How does a small helical protein grip a surface where greasy side chains sit among long, charged ones? The site considered here, on a peroxiredoxin from Deinococcus, is made largely of loops, with a stretch of helix alongside. It presents leucines, prolines and a phenylalanine, interspersed with arginines and a glutamine. A binder has to cover the nonpolar groups while leaving the polar ones access to water or to a suitable partner.

The target sequence is MTQIAQQTAPTFELQSSHGPVKLVDHRGKTKVLLYFMREFNCPLCMRNVLALSRMQDTLKQKGVQVIIIGGGDEKSASAVAQRFQLPFPVAADPERSVYRSYNLEKTLGFLQWNGTILIDPQGKIIYRKVSQRPGGSFDQQELQALL

The starting design, a minibinder of 78 residues, is QSFAERARRYVRRLEKLFEIAEERGNEEAVSMAIDFIAFIRELKAKVSDDPSDEELDELERILEEMIDDVEEFLEESQ

A model of the two together, with the target as the first chain:
């Protein structure tokens, strides 16, 4: 399921629990780890978000900004971030246009793919894992090997 | 054959894994098995009344991956 290495990451601007997030703001500064949840009320995806939260100090020291993306409104994104005291932005893509720009499809028209994407400071995708299985795009060992 | 009929064996397998996880006191695996059973319930509600055999096979591949994930996690977390 690993696909498309070294491709330029699509740009985006989304509202988030931490204010607006723009991918381009990280150009020349940090890596960006995008985690696309199947949806905000997905417990299996949330386990992966909590794993990322536990890794935050290491990720920050390695120059990685985490951004969580979900297919809901800003209030839902903020509620998730508040409830779990997440140390990184939870961004809302209610129309799922950013999902589509990253080629995250829907199986049978309803089952949203989830995804983990690492972007270098030059805006190049250097890791992409997607899954139709809820929470299936997260592999902590693979991520740690890249950091 | 309907998706509901195909899905029954996966629910039974997850219920067995749930029992093993409970016996071992593995709360995370218990929660994972419950969440996957709930996901199968969601699929039953959303899959059309007359899916093609290819669509059923695709859904079953996803369900097999879910079973494998629970089994692997249960073994690794022990």
């Amino acid at each position: 399921m690993t696909q498309i290495a070294q491709q330029t990451a699509p740009t985006f601007e989304l509202q988030s629990s931490h204010g607006p997030v723009k991918l381009v703001d990280h150009r020349g500064k940090t890596k960006v780890l995008l985690y696309f949840m199947r949806e905000f009320n997905c417990p299996l995806c949330m386990r992966n978000v909590l794993a990322l939260s536990r890794m935050q100090d290491t990720l920050k020291q390695k120059g990685v900004q985490v951004i969580i993306i979900g297919g809901g409104d800003e209030k839902s994104a903020s509620a998730v971030a508040q409830r779990f005291q997440l140390p990184f932005p939870v961004a809302a893509d209610p129309e799922r246009s950013v999902y589509r720009s990253y080629n995250l499809e829907k199986t049978l028209g309803f089952l949203q793919w989830n995804g983990t994407i690492l972007i270098d400071p030059q805006g190049k995708i250097i890791y992409r894992k997607v899954s139709q299985r809820p929470g299936g795009s997260f592999d902590q060992q693979e991520l740690q090997a890249l950091l | 054959q309907s998706f509901a009929e195909r899905a029954r064996r996966y629910v039974r397998r997850l219920e067995k894994l749930f029992e093993i996880a409970e016996e071992r006191g593995n709360e995370e695996a218990v929660s994972m098995a419950i969440d996957f059973i709930a996901f199968i319930r969601e699929l039953k509600a959303k899959v059309s009344d007359d899916p093609s055999d290819e669509e059923l096979d695709e859904l079953e591949r996803i369900l097999e991956e879910m079973i494998d994930d629970v089994e692997e996690f249960l073994e690794e977390s022990q």

All structures and outcomes here are computational predictions, not measured results. Each candidate carries one mutation and is compared with the parent, meaning the best design up to that point. The binder meets the target through its second helix, its third helix and the loop that joins them.

The first candidate is p.Val47Ala, in the binder's connecting loop, where the valine rests against target Phe110. It ranks worse than the parent. With alanine, the model cannot place the binder reliably, so there are no new contacts to interpret. A reasonable inference is that the branched valine covers part of the aromatic ring that a lone methyl group cannot reach. Val47 stays.

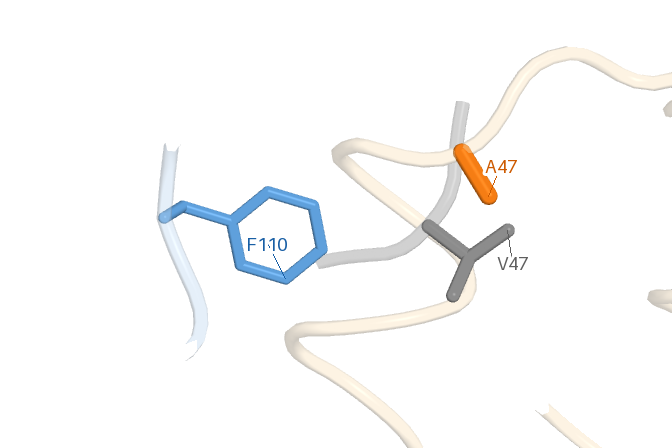
The p.Val47Ala mutation beside target Phe110, with the old side chain in gray, the new one in orange and the target in blue. Only one of the repeated predictions is pictured each time, with dashes for its possible hydrogen bonds; a bond that most other predictions lack is treated as absent in the text.

In the same loop, p.Pro51Leu replaces a proline that has no consistent contact with the target. The predicted effect is positive. Leu51 just grazes target Leu108, which binder Glu55 and Leu59 already touch. The longer nonpolar side chain may extend the cover over that leucine, although the contact is so light that a change in the loop's flexibility could matter too. This candidate becomes the parent.

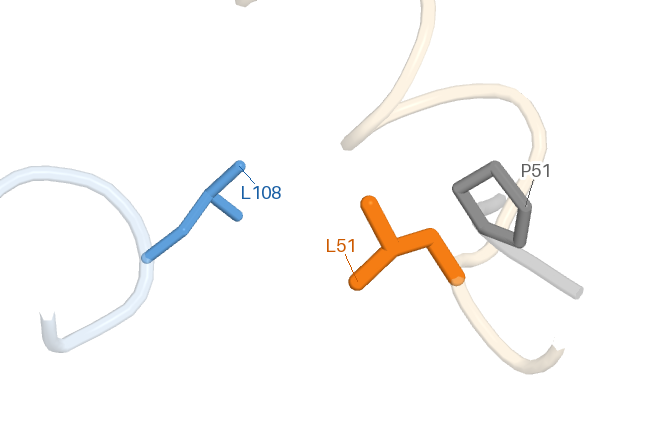
Binder position 51 in p.Pro51Leu, shown with target Leu108.

On the third helix, binder Glu58 lies against target Thr107, and p.Glu58Arg reverses its charge. The ranking is essentially unchanged. Arg58 keeps the contact with Thr107 and adds a hydrogen bond to target Gln132. That bond may only repay the cost of immobilizing a long, flexible side chain. The parent is retained.

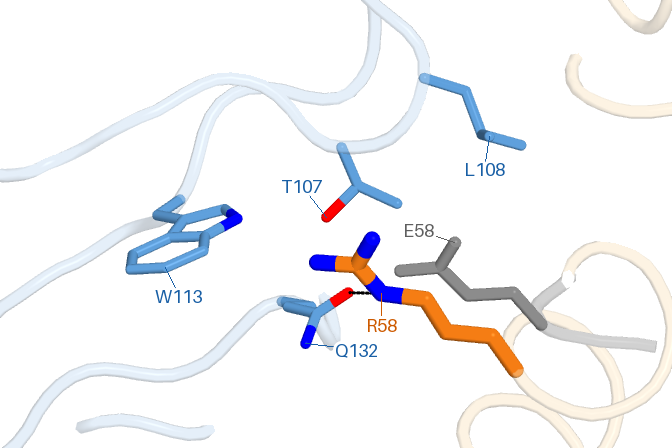
The p.Glu58Arg mutation among target Thr107, Leu108, Trp113 and Gln132.

Next, p.Phe36His changes a ring on the binder's second helix that leans on target Leu44. This candidate ranks better. His36 touches the same leucine, so the contacts do not explain the gain. One possibility is that a smaller ring with polar nitrogens is more comfortable where the nonpolar surface borders charged groups. His36 is carried forward.

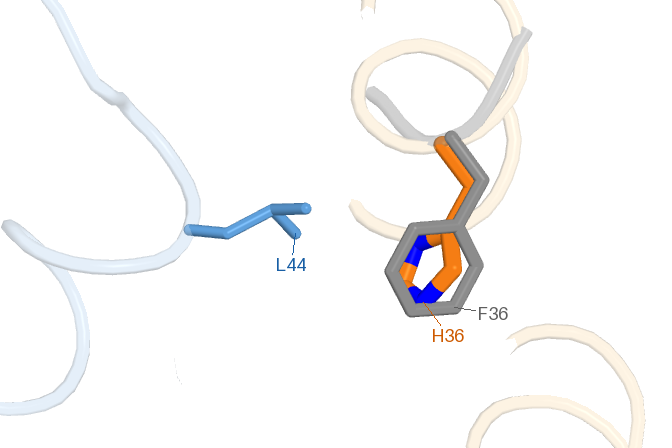
The p.Phe36His mutation next to target Leu44.

The mutation p.Glu28Gln removes a negative charge from the second helix, at a residue that only brushes target Arg47. The predicted effect is neutral. Gln28 makes the same faint contact, which suggests that the glutamate is too peripheral for its charge to count for much. The parent keeps Glu28.

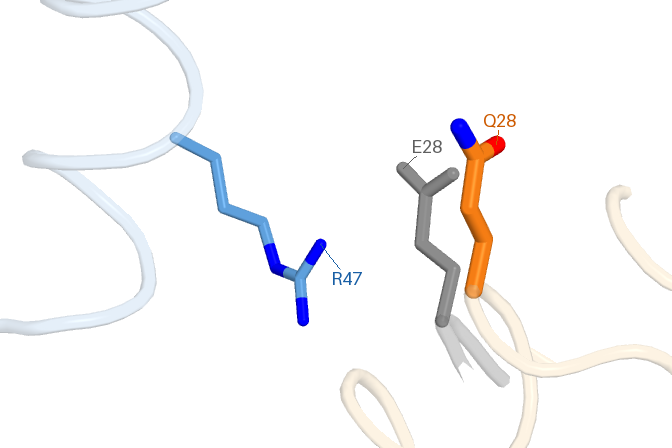
Binder position 28 in p.Glu28Gln, with target Arg47.

Binder Phe39, further along the second helix, sits against target Arg38, Leu111 and Pro134. With p.Phe39Gly, its side chain is removed altogether. The candidate ranks far worse, and no dependable bound arrangement emerges. Losing the ring probably leaves a cavity in the middle of the interface, and glycine may also loosen the helix. The mutation is dropped.

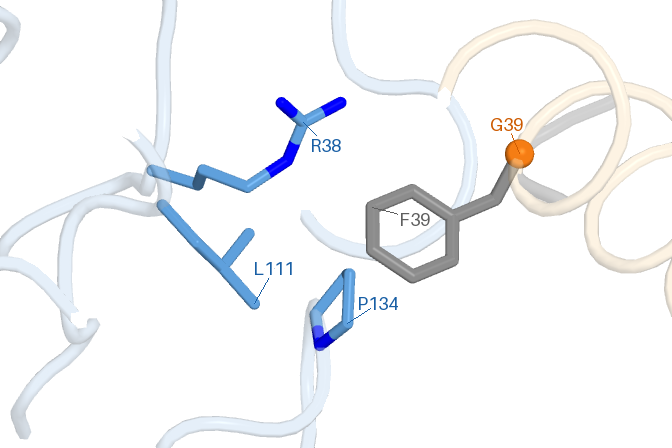
The p.Phe39Gly variant overlaid on the parent's pose, with target Arg38, Leu111 and Pro134.

Position 58 comes up again with p.Glu58Met, which swaps the glutamate beside target Thr107 for an uncharged, nonpolar chain. It ranks level with the parent. Met58 only skims target Thr107 and Gln132, and apparently finds little to bury itself against. The parent keeps Glu58.

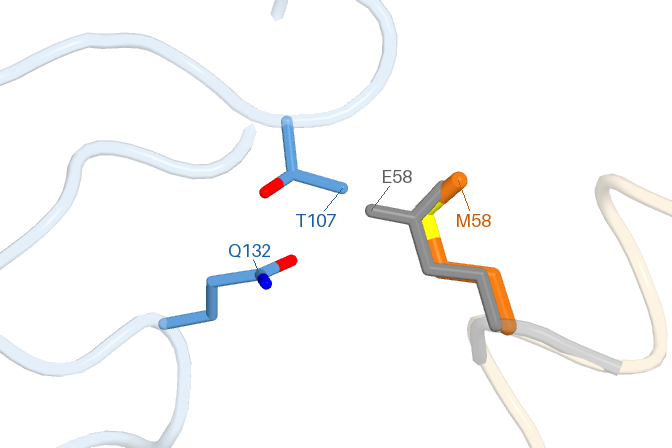
The p.Glu58Met mutation near target Thr107 and Gln132.

At the same position, p.Glu58Asn puts a short amide in place of the glutamate that contacts target Thr107. Here the predicted effect is positive. Asn58 gives up that contact and forms a hydrogen bond with target Gln132, while binder Leu51 settles more fully onto target Leu108. Arginine also bonded to Gln132, without benefit, so the bond alone is not a sufficient explanation. The shorter side chain may make it at lower cost, or may let the neighboring loop fit more closely. This is the new parent.

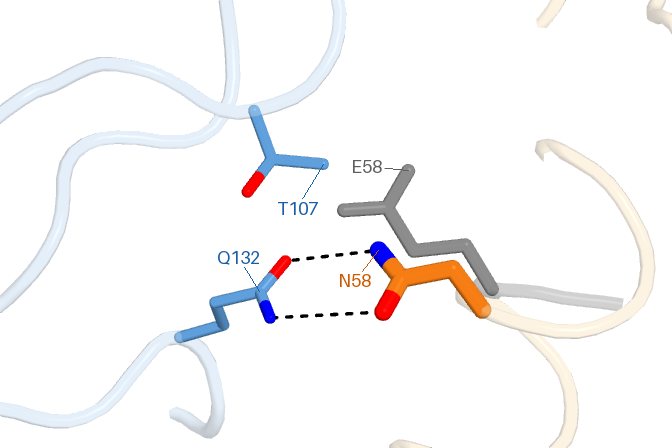
The p.Glu58Asn mutation with target Thr107 and Gln132.

Binder Ser31, on the second helix, is hydrogen-bonded to target Arg47, and p.Ser31Phe replaces its hydroxyl with a large ring. The predicted effect is strongly negative. Phe31 does reach target Pro43, Leu44 and Arg47, but the salt bridge between binder Asp35 and target Arg47 disappears. Binder Lys46 also moves away from the similarly charged target Arg38. The ring seems to intrude on Arg47 and break up an ion pair that is worth more than the added nonpolar contact. Ser31 is kept.

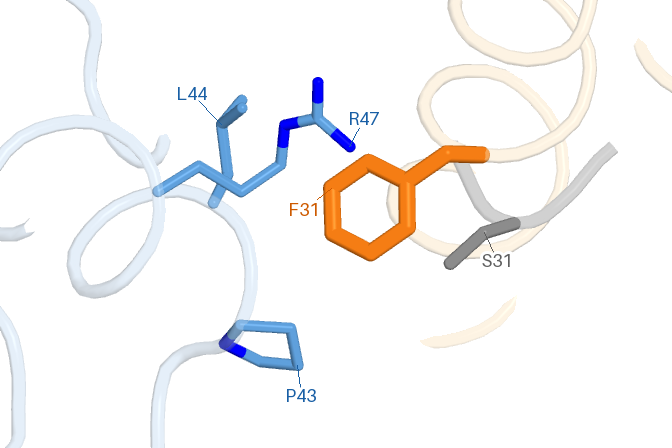
The p.Ser31Phe mutation facing target Pro43, Leu44 and Arg47.

With p.Leu43Phe, a second-helix leucine that nestles against target Phe110 becomes aromatic. The candidate ranks far below the parent. Phe43 touches both Phe110 and Leu111 of the target, yet binder Glu42 loses its salt bridge to target Arg38, and binder Lys46 again parts from that arginine. The bulkier, more rigid ring probably props this end of the helix away from the surface. The parent keeps its leucine.

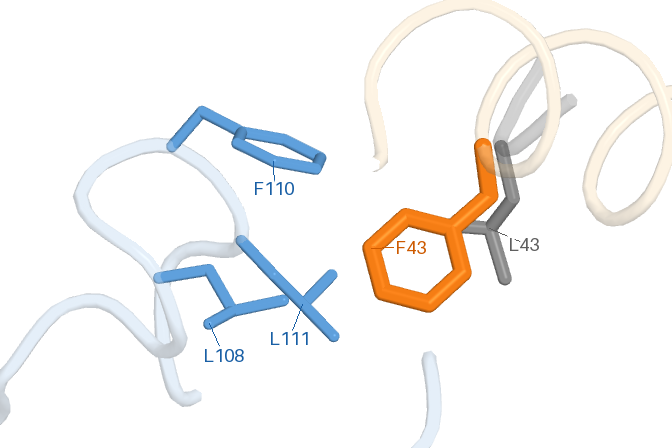
The p.Leu43Phe mutation with target Leu108, Phe110 and Leu111.

On the third helix, p.Met66Ala shortens a side chain that lies along target Arg133. The result ranks better. Ala66 hardly reaches the arginine, and other contacts lapse as well: the hydrogen bond from binder Ser31 to target Arg47, and the contact of binder Phe39 with target Arg38. Binder Lys46 is no longer near Arg38, but that also happened in poorly ranked candidates, so relief of repulsion is a doubtful explanation. Alanine favors helices and may give Arg133 more room among its other partners, though the contacts leave the cause open. Ala66 joins the parent.

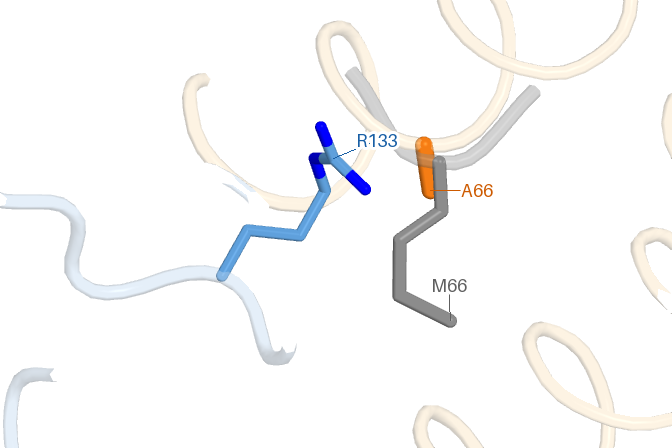
Binder position 66 in p.Met66Ala, alongside target Arg133.

One helical turn earlier, binder Ile62 presses against target Gln132 and Arg133, and p.Ile62Lys gives that position a positive charge. The predicted effect is large and negative. The model finds no trustworthy placement for this binder. Lysine presumably loses the compact fit of isoleucine and brings a charge into a sheltered spot beside an arginine. Ile62 stays.

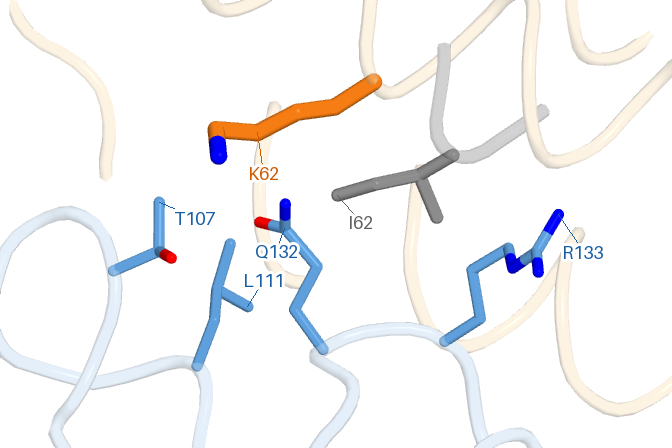
The p.Ile62Lys mutation with target Thr107, Leu111, Gln132 and Arg133.

In the current parent, binder His36 touches target Leu44 and also makes a hydrogen bond to target Arg133. The mutation p.His36Trp enlarges this ring. It ranks worse. Trp36 contacts target Leu44, Arg133 and Pro134, but the hydrogen bond is gone, and binder Ile62 and Asp69 no longer lie snugly against Arg133. Binder Glu65 gains a salt bridge to that arginine, and the Ser31 and Phe39 contacts that lapsed earlier return, without making up the difference. The indole appears to displace Arg133. Since histidine also outranks phenylalanine, a small polar ring seems to suit this position, and His36 is retained.

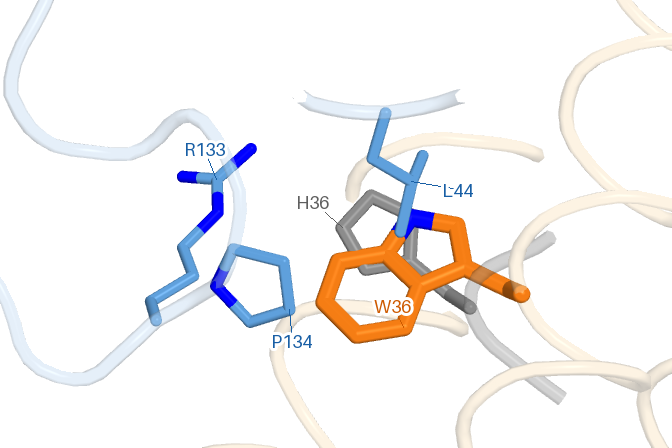
The p.His36Trp mutation with target Leu44, Arg133 and Pro134.

Another candidate, p.Glu65Asp, shortens a third-helix acid that is in marginal contact with target Ser131 and Arg133. The predicted effect is negligible. Asp65 lies against Arg133 and forms a salt bridge with it. The arginine is already paired with binder Asp69, so a further acid may have little to add. The parent is unchanged.

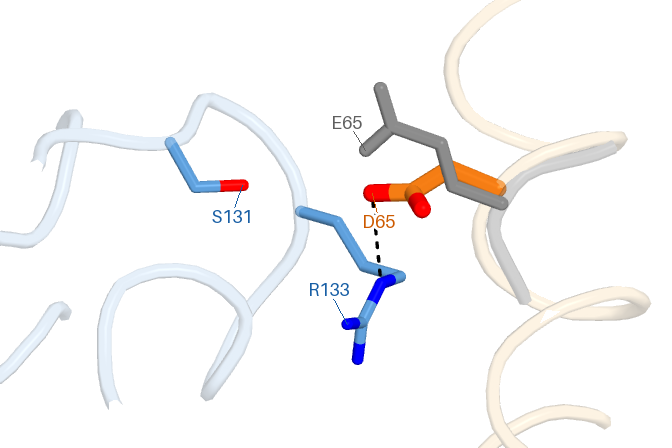
The p.Glu65Asp mutation near target Ser131 and Arg133.

Binder Phe39 now rests on target Leu111 and Pro134, and p.Phe39Ser exchanges it for a small polar residue. This candidate ranks much worse, and its position on the target is uncertain. Serine gives much the same result as glycine, which points to the missing nonpolar bulk, more than to glycine's flexibility, as the likely cause. Phe39 is kept.

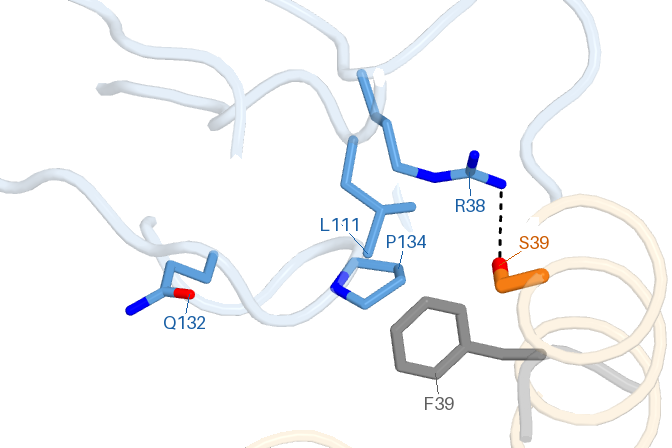
The p.Phe39Ser mutation with target Arg38, Leu111, Gln132 and Pro134.

The mutation p.Asp69Ser neutralizes a third-helix aspartate that lies against target Arg133 and forms a salt bridge with it. The ranking hardly moves. Ser69 makes a hydrogen bond to the same arginine, suggesting that a neutral polar partner can serve about as well as a charged one here. Asp69 remains.

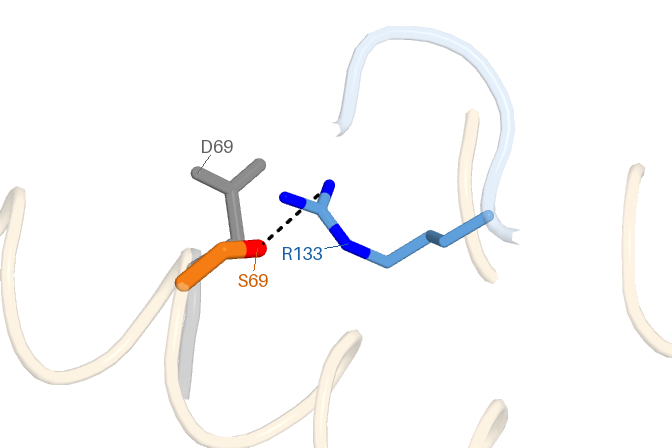
The p.Asp69Ser mutation beside target Arg133.

The best design overall is p.Phe36His/p.Pro51Leu/p.Glu58Asn/p.Met66Ala. It ranks far better than the starting design, and its interface is predicted with confidence.

Its sequence is QSFAERARRYVRRLEKLFEIAEERGNEEAVSMAIDHIAFIRELKAKVSDDLSDEELDNLERILEEAIDDVEEFLEESQ

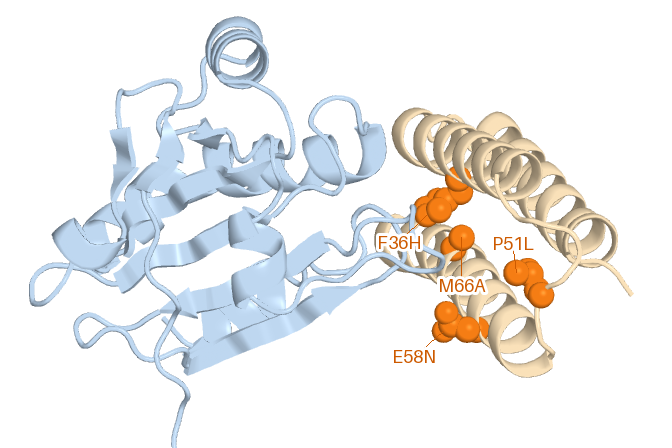
The whole final complex, with the target in pale blue, the binder in pale orange and the side chains that differ from the start as orange spheres.

For this target, the predictions favor a closely fitted nonpolar center. Binder Phe39 supplies a large ring over target Leu111 and Pro134, and binder Ile62 a branched, uncharged side chain against target Gln132 and Arg133. Binder Leu43 and Val47 cover target Phe110 with aliphatic groups, while binder Leu51 joins Leu59 on target Leu108.

Around that center, the predictions favor compact side chains: histidine at binder position 36, between target Leu44 and Arg133, asparagine at 58, facing target Gln132, and alanine at 66. The salt bridges from binder Asp35 to target Arg47 and from binder Glu42 to target Arg38 look worth preserving, although neither acid is mutated directly. Binder positions 28, 65 and 69 tolerate the polar replacements tried. The changes to avoid are shrinking binder residues 39 or 47, placing a positive charge at 62, and introducing bulky rings at 31 or 43 or tryptophan at 36. Each of those rings touches more of the target, yet disturbs the contacts of a target arginine and lowers the predicted binding.